Researcher: How does a small helical protein cover a surface where greasy side chains lie among charged groups and polar loops? That is the problem posed by this site on RecU, the Holliday junction resolvase from Bacillota.

The target sequence is: MRSKVIGDLFEDMISGACDYYYEKNLAHIEKTPEPMKVLKSIPRQPGKFIAHFEKAAQPDYKGTLKGGRAIVFEAKHTDHDQIERSRLTQKQLDGLEKHHKLGAMAFVVVSFGFQRFYRIPWTAWRDMKDLYGRRYLKLDELDSYRVPAHGSVIKLLSGIV

The starting minibinder, 83 residues long, is: MSEKEKIKKELIERIEKLLEKKGVSKKEIKRILQKLIKIFDKFGSEDFDLAKSLMQFVILLLESNDGNFLYKLKKFEKKLEKI

In silico complex, binder last:
Amino acid sequence: MRSKVIGDLFEDMISGACDYYYEKNLAHIEKTPEPMKVLKSIPRQPGKFIAHFEKAAQPDYKGTLKGGRAIVFEAKHTDHDQIERSRLTQKQLDGLEKHHKLGAMAFVVVSFGFQRFYRIPWTAWRDMKDLYGRRYLKLDELDSYRVPAHGSVIKLLSGIV
Amino acid sequence: MSEKEKIKKELIERIEKLLEKKGVSKKEIKRILQKLIKIFDKFGSEDFDLAKSLMQFVILLLESNDGNFLYKLKKFEKKLEKI
Repeated sequence: MRSKVIGDLFEDMISGACDYYYEKNLAHIEKTPEPMKVLKSIPRQPGKFIAHFEKAAQPDYKGTLKGGRAIVFEAKHTDHDQIERSRLTQKQLDGLEKHHKLGAMAFVVVSFGFQRFYRIPWTAWRDMKDLYGRRYLKLDELDSYRVPAHGSVIKLLSGIV
Repeated sequence: MSEKEKIKKELIERIEKLLEKKGVSKKEIKRILQKLIKIFDKFGSEDFDLAKSLMQFVILLLESNDGNFLYKLKKFEKKLEKI
């Protein structure tokens, strides 16, 4: 409930960033729809179903940069000064790795308390144990990945486009 | 006062100053601050870091050059009052 409110606010910020880049013709990024489980068809109404959303999954963002390169990322918020690798599910980890191996630009966007924002390369997230000795990232270790925010618009592609 | 109450006061005062710099009327500032204090107290009673993050979101919104900041702030207020 309350962590859902924070997540919704962060998703709104990410959506605003996606709109910003779309309007400037710099990237087209879309949020992957949440999976739905179809429970049954509605009798005598073809194409209509009773469904519910499966357990809330973290949103996947996918798109194309100007020039044609694929982009994929996850977005996470924490109220604290560190973020655990386990904040991505195994399904999310596998998805980022698969796109990365095909040449996509893959990363994790993190908000620390809506105060600081970071675009963490997938390889830094994936290999954090080897790089930092832990299965979590500390705010003070991420300075080179910092991206600015202008109001509710996170410049998550700063330095790329 | 406690460290938590000091932080709350500092965040609310920073928001007040940002609203003043944006040219928001004194009447509207009072309304906004009263609602933000209620939001802070509602969420902060169980999770102080959550309440802090919500105020930081407001600060971030007010530090922008977005001419729609008051509209967006009103939407934020209404969304959090429903919960």

Modeller: Every structure and binding outcome here is predicted, not measured. At the start, the binder's helix 3 lies across target Ile6, Leu9 and Met13, which are helical, and Asp79 and Phe114, which sit in loops. Binder helix 2 meets target Arg2, and helix 4 meets target Val5 and Leu9. Each mutant is made from, and compared with, the best design so far, called the reference.

Researcher: Does binding survive leucine 54 to tyrosine and leucine 61 to alanine, both in helix 3?

Modeller: No, predicted binding weakens greatly. Binder Leu54 rests against target Ile6, whereas Tyr54 finds no lasting partner. Position 61 has no steady target contact either way, though alanine might loosen the binder's own core. The effects cannot be separated, and neither replacement is kept.

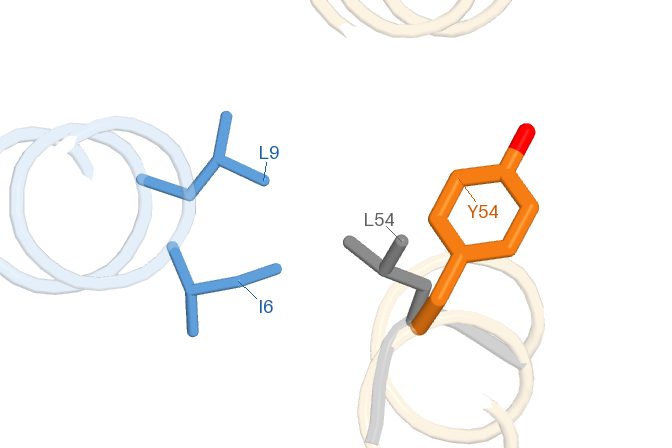
Leucine 54 to tyrosine near target Ile6 and Leu9, with the old side chain gray, the new one orange and target residues blue. Only one of the repeated predictions is pictured each time, with dashes for its possible hydrogen bonds; the text goes by what most predictions agree on, which may be fewer bonds.

Researcher: Do serine 53 to proline and glutamine 56 to glycine, in the same helix, strengthen binding?

Modeller: No, modelled binding gets much weaker. In the reference, Ser53 hydrogen-bonds to target Asp79 and touches Gly113, while binder Gln56 lies against target Phe114 and Gln115. The mutant cannot be placed reliably. Proline and glycine both tend to destabilize helices, so either may contribute.

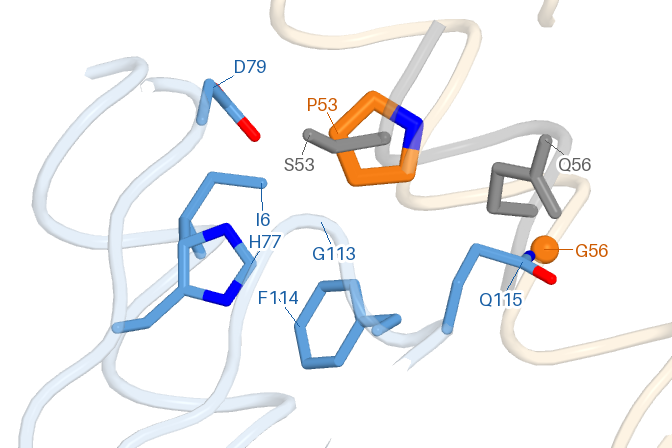
Serine 53 to proline and glutamine 56 to glycine, near target Asp79, Gly113, Phe114 and Gln115.

Researcher: True or false: the mutant combining leucine 54 to phenylalanine, phenylalanine 57 to asparagine and serine 64 to threonine binds less tightly than the reference.

Modeller: True, it is predicted to bind far less tightly, and its placement is uncertain. Binder Phe57 covers target Leu9, Met13 and Phe114, a hydrophobic patch that a small amide probably suits poorly. But the added bulk at 54, or the change in the loop at 64, could also be responsible.

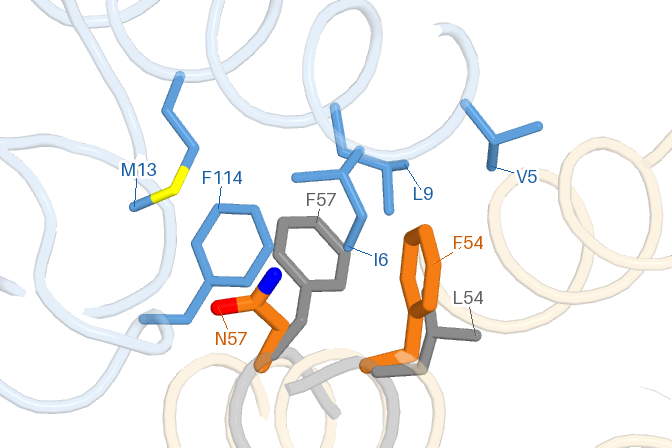
Phenylalanine 57 to asparagine and leucine 54 to phenylalanine, laid onto the reference pose near target Ile6, Leu9, Met13 and Phe114.

Researcher: Could serine 53 to histidine, leucine 54 to phenylalanine and asparagine 65 to threonine boost affinity?

Modeller: No, expected affinity falls sharply, again without a trustworthy pose. Two rings may crowd the helix face that meets target Ile6 and Asp79, while the binder's loop residue Asn65 only brushes target His150 to begin with. No single replacement can be blamed.

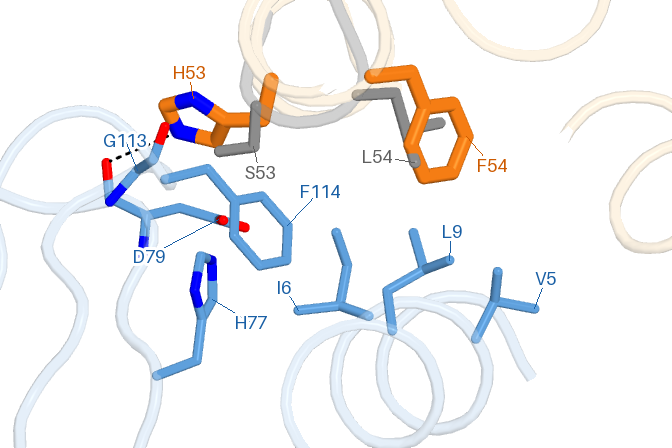
Serine 53 to histidine and leucine 54 to phenylalanine, near target Ile6, His77 and Asp79.

Researcher: Does binding stay intact with serine 53 to isoleucine and, in helix 4, leucine 80 to tyrosine?

Modeller: No, it is predicted to weaken. Ile53 trades the hydrogen bond to target Asp79 for packing against Ile6 and Phe114, and binder Tyr80 reaches target Leu9 as well as Val5. The binder shifts: its Phe43 and Glu46 release target Arg2, and its Asp49 loses a hydrogen bond to target His80. New contacts, including a salt bridge from binder Asp47 to Arg2, apparently do not compensate.

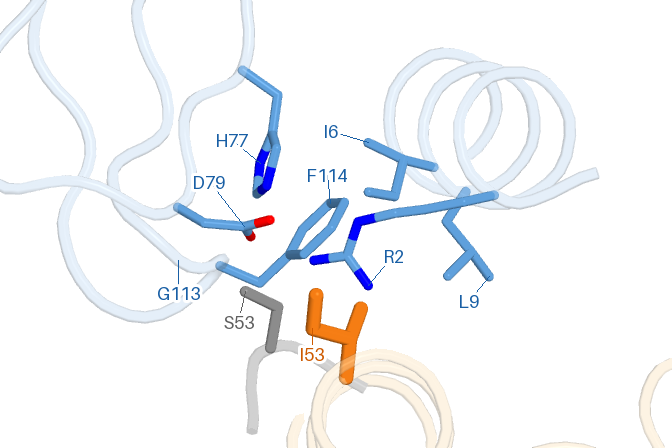
Serine 53 to isoleucine, near target Ile6, Asp79 and Phe114.

Researcher: Does lysine 72 to arginine, in helix 4, strengthen binding?

Modeller: No, computed binding stays about the same. Lys72 has no regular target partner, and Arg72 hydrogen-bonds to target Ser152. Such a bond may do little more than replace bonds to water. Lysine stays.

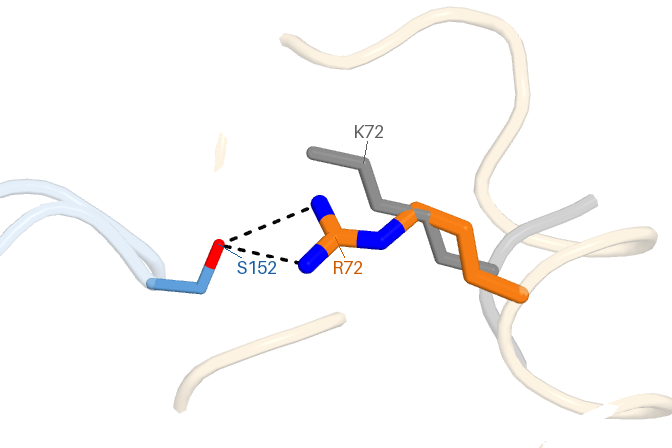
Lysine 72 to arginine, near target Ser152.

Researcher: True or false: serine 53 to glutamine, alone, loosens binding.

Modeller: True, modelled binding is looser. Gln53 touches target Ile6 and Asp79, but hydrogen-bonds to His77 instead of Asp79. As in the isoleucine mutant, target Arg2 passes from binder Phe43 and Glu46 to Asp47, and the bond from binder Asp49 to target His80 goes. This suggests that serine's small size lets the surrounding polar contacts form together.

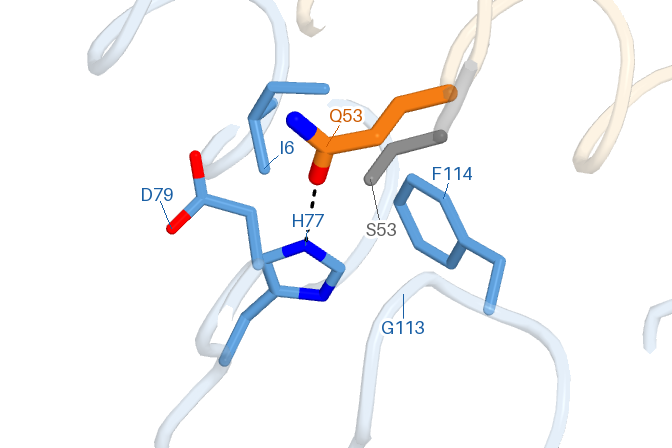
Serine 53 to glutamine, near target Ile6, His77 and Asp79.

Researcher: Could leucine 54 to valine boost affinity?

Modeller: No, it is expected to reduce it. The shorter valine only grazes target Ile6, and it also favors helices less. Since the mutants with rings here fare badly too, albeit with other replacements, leucine's shape seems to matter beyond its greasiness. The starting design is still the reference.

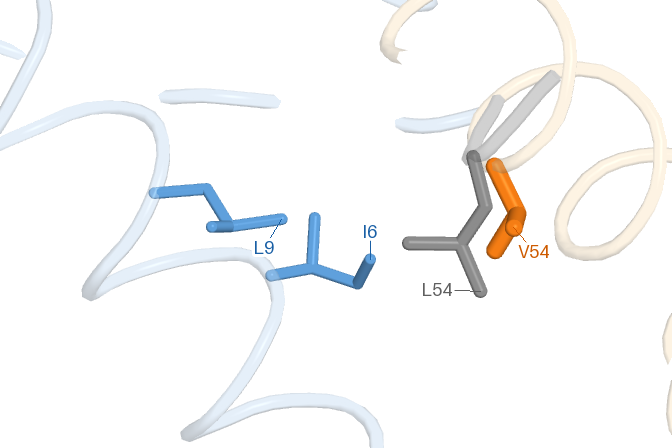
Leucine 54 to valine, near target Ile6 and Leu9.

Researcher: Does binding survive leucine 50 to arginine, early in helix 3?

Modeller: Yes, and it is predicted to improve greatly. Leu50 lies against target Arg2 and Ile6. Arg50 keeps the Ile6 contact and forms a salt bridge with target Asp79. Arginine plausibly suits this boundary because its hydrocarbon stem covers the greasy residue while its charged tip reaches the acid. This mutant becomes the reference.

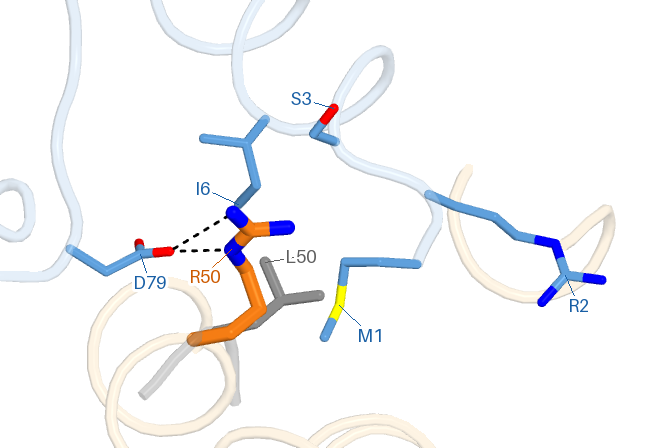
Leucine 50 to arginine, near target Arg2, Ile6 and Asp79.

Researcher: Does serine 64 to leucine, in the loop after helix 3, strengthen binding?

Modeller: No, computed binding gets much weaker. Ser64 skims target Gly151 and Ser152, whereas Leu64 settles against target Asp19 in a shifted pose. Binder Leu60 loses target Gly151, and binder Lys79 loses target Val5. The larger side chain may not fit the original arrangement.

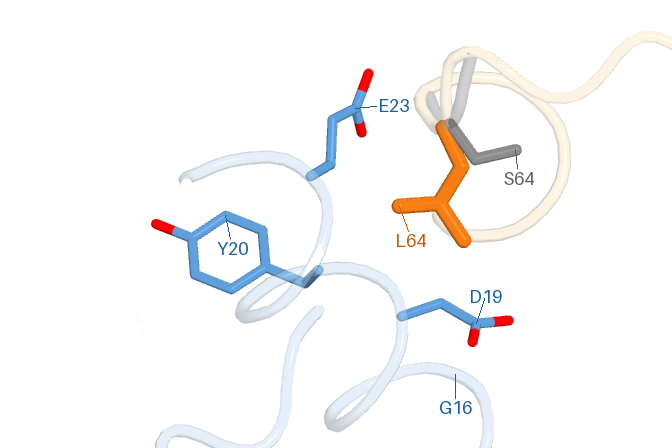
Serine 64 to leucine, with the old binder laid onto the new pose near target Gly16, Asp19, Tyr20 and Glu23.

Researcher: True or false: the serine 64 to lysine mutant binds less tightly than the reference.

Modeller: True, far less tightly in the prediction. Lys64 lies against target His150 and Gly151, making fuller contact than serine does. The contacts alone do not explain so large a loss.

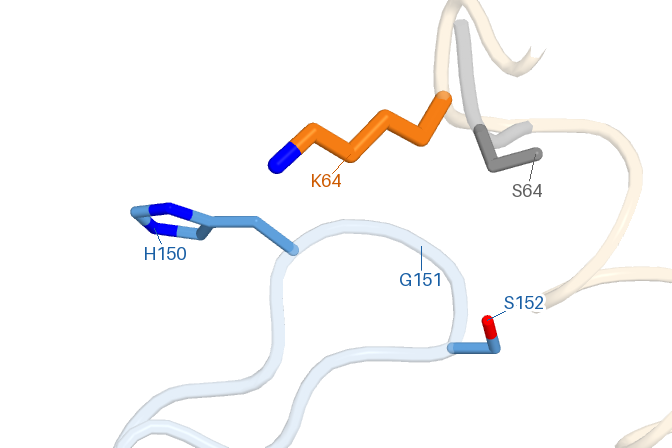
Serine 64 to lysine, near target His150, Gly151 and Ser152.

Researcher: Could glutamine 56 to asparagine, phenylalanine 57 to tyrosine and glutamate 63 to arginine, all in helix 3, boost affinity?

Modeller: Yes, predicted affinity rises. The shorter Asn56 gives up target Gln115, keeps Phe114 and hydrogen-bonds to the backbone of Gly113. Binder Tyr57 still covers target Leu9, Met13 and Phe114, while Arg63, like the glutamate, only brushes target Gly151. The backbone bond is a plausible reason, but no mutant isolates it. All three replacements join Arg50 in the reference.

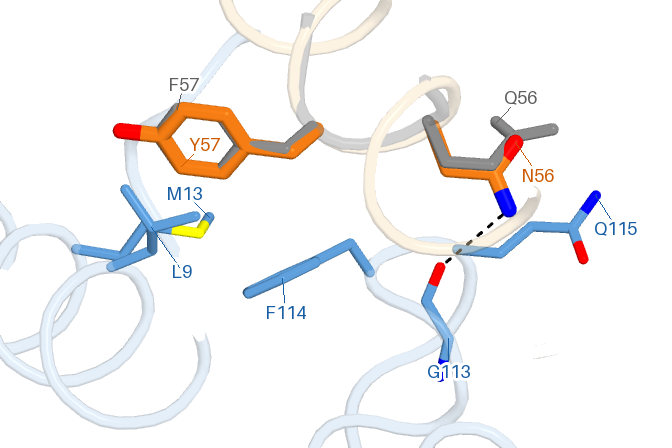
Phenylalanine 57 to tyrosine and glutamine 56 to asparagine, near target Leu9, Met13, Gly113 and Phe114.

Researcher: Does binding come through leucine 60 to glutamate, late in helix 3, intact?

Modeller: No, it weakens in the model. Leu60 nestles among target Met13, Phe114, Phe117 and Gly151. Glu60 loses that packing and makes only a backbone-to-backbone hydrogen bond with target Ser152. A carboxylate is probably costly to draw out of water beside such nonpolar neighbors.

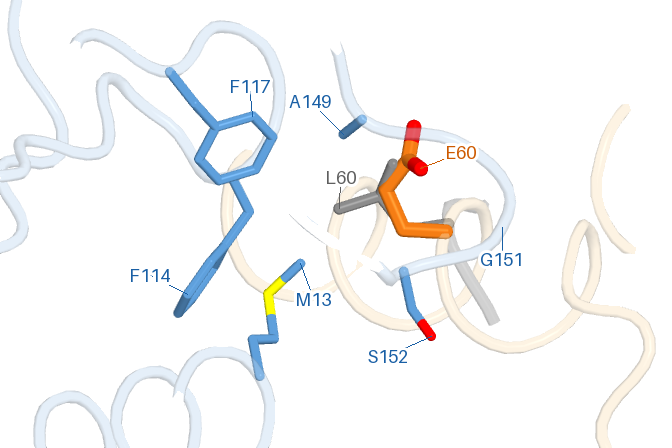
Leucine 60 to glutamate, near target Met13, Phe114, Phe117 and Ser152.

Researcher: Does glutamate 46 to lysine, in helix 2, strengthen binding?

Modeller: No, predicted binding stays about the same. The salt bridge to target Arg2 disappears, and Lys46 finds no steady partner. Binder Ile83 also loses Arg2, but binder Lys42 no longer sits near that like charge. Either the effects offset each other or the bridge contributes little. Glutamate stays.

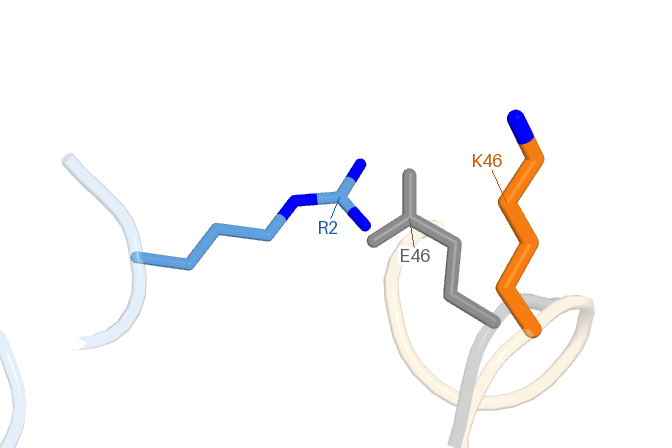
Glutamate 46 to lysine, near target Arg2.

Researcher: True or false: leucine 60 to tyrosine, with isoleucine 83 to threonine at the binder's tail, loosens binding.

Modeller: False; computed binding is roughly equal. Tyr60 keeps target Met13 and exchanges Phe114, Phe117 and Gly151 for hydrogen bonds with Ser152. Binder Thr83 retains target Arg2 and Val5 but loses Met1, and binder Lys79 gains target Asp8. Gains and losses seem to balance, and neither replacement is kept.

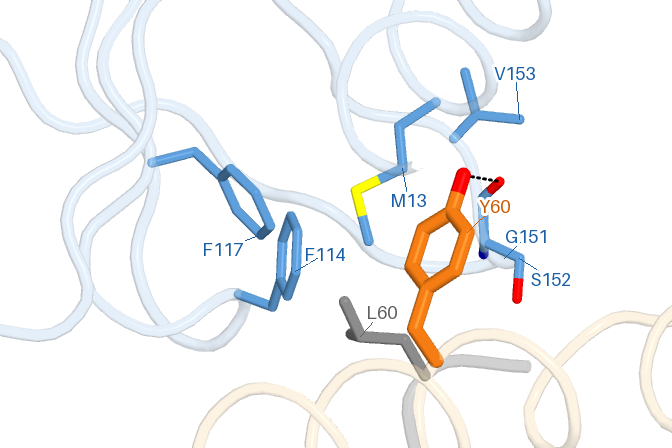
Leucine 60 to tyrosine, near target Met13, Phe114, Phe117 and Ser152.

Researcher: Could leucine 60 to asparagine with isoleucine 83 to alanine boost affinity?

Modeller: Yes, it is expected to rise. Asn60 touches target Met13 and Ser152, hydrogen-bonds to the Phe114 backbone and pairs its own backbone with that of Ser152. Binder Ala83 keeps only target Val5. Elsewhere, binder Ser64 gains hydrogen bonds to target Ser152, and binder Asp47 bonds to target His80. A neutral amide may satisfy these loops without glutamate's charge penalty, though alanine's share is unknown. Both replacements enter the reference.

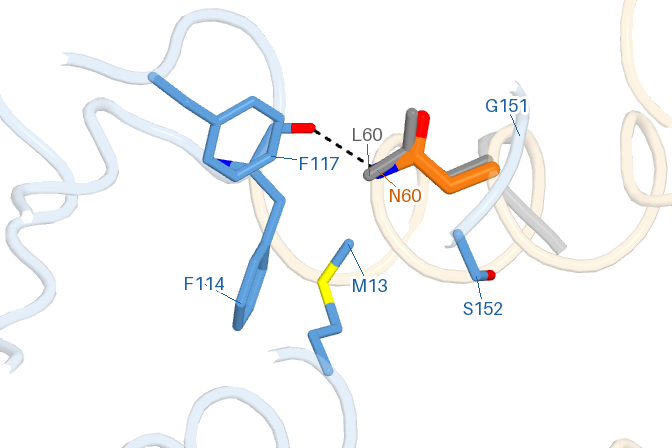
Leucine 60 to asparagine, near target Met13, Phe114 and Ser152.

Researcher: Does binding survive serine 64 to histidine intact?

Modeller: No, modelled binding weakens. His64 leans on target His150 and Gly151 but forfeits serine's hydrogen bonds to Ser152. Binder Asn60 loses its backbone bond to Ser152 too, and binder Asp47 releases target His80. Gains elsewhere, including a salt bridge from binder Lys79 to target Asp12, appear insufficient.

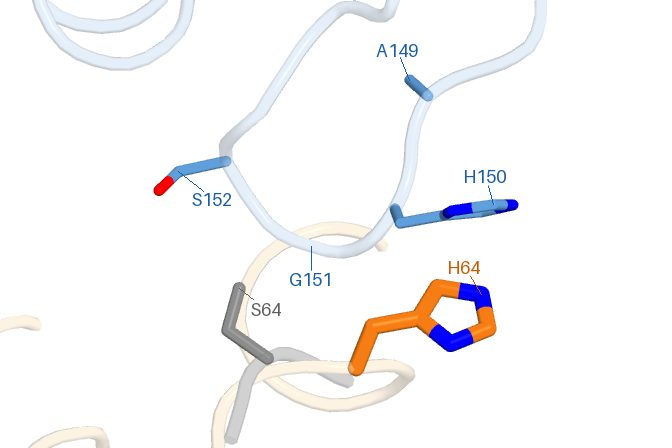
Serine 64 to histidine, near target His150, Gly151 and Ser152.

Researcher: Does glutamate 46 to lysine strengthen binding in the present reference?

Modeller: No, predicted binding again stays level. The bridge to target Arg2 goes, as do the contacts of binder Asp47 with target His80 and binder Ala83 with target Val5. That bridge looks dispensable, but the reference is unchanged.

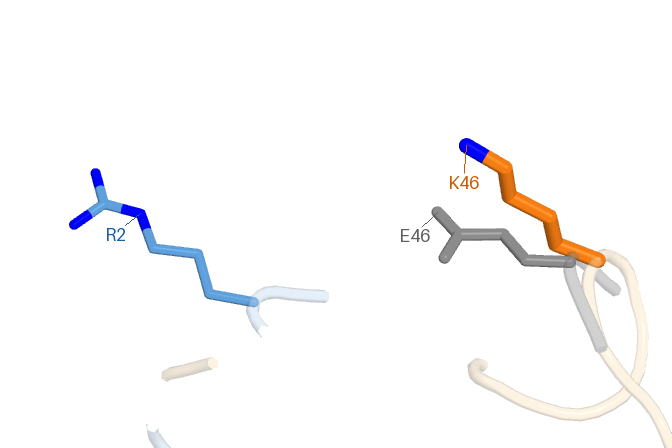
Glutamate 46 to lysine, beside target Arg2.

Researcher: Which design is best overall?

Modeller: The one carrying Arg50, Asn56, Tyr57, Asn60, Arg63 and Ala83. It is predicted to bind far better than the start, with a confidently modelled interface.

Its sequence is: MSEKEKIKKELIERIEKLLEKKGVSKKEIKRILQKLIKIFDKFGSEDFDRAKSLMNYVINLLRSNDGNFLYKLKKFEKKLEKA

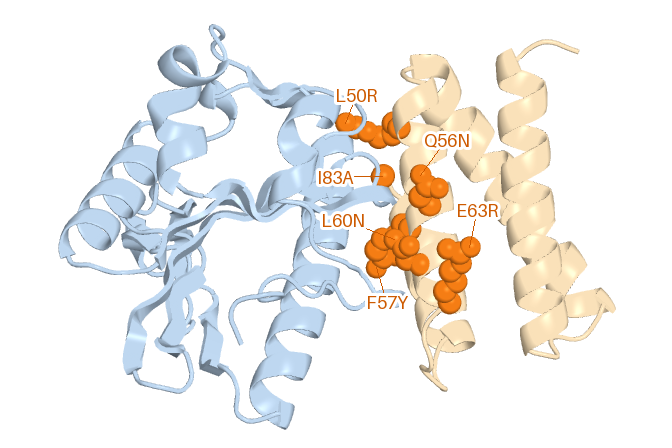
The whole final complex, with the target pale blue, the binder pale orange and side chains that differ from the start as orange spheres.

Researcher: What does this target want from a binder?

Modeller: The predictions favor an interface carried by helix 3, greasy in the middle and polar at its edges. The middle has leucine at binder position 54 against target Ile6, and an aromatic ring at 57 over target Leu9, Met13 and Phe114, flanked by binder Phe76 and Leu80. Facing target Asp79, they favor a small serine at 53 and arginine at 50, the clearest single gain. Toward target Gly113, Phe114 and Ser152, they favor compact, neutral hydrogen-bonding residues: serine at 64 and asparagines at 56 and 60, though both asparagines arrive with other replacements.

They argue against enlarging binder positions 53 or 64, shortening 54 or putting a negative charge at 60 and, less directly, against rings at 54 or helix-breaking residues in helix 3. The replacements at 46 and 72 matter little. An added contact is no guarantee of better predicted binding, especially when it displaces those around it.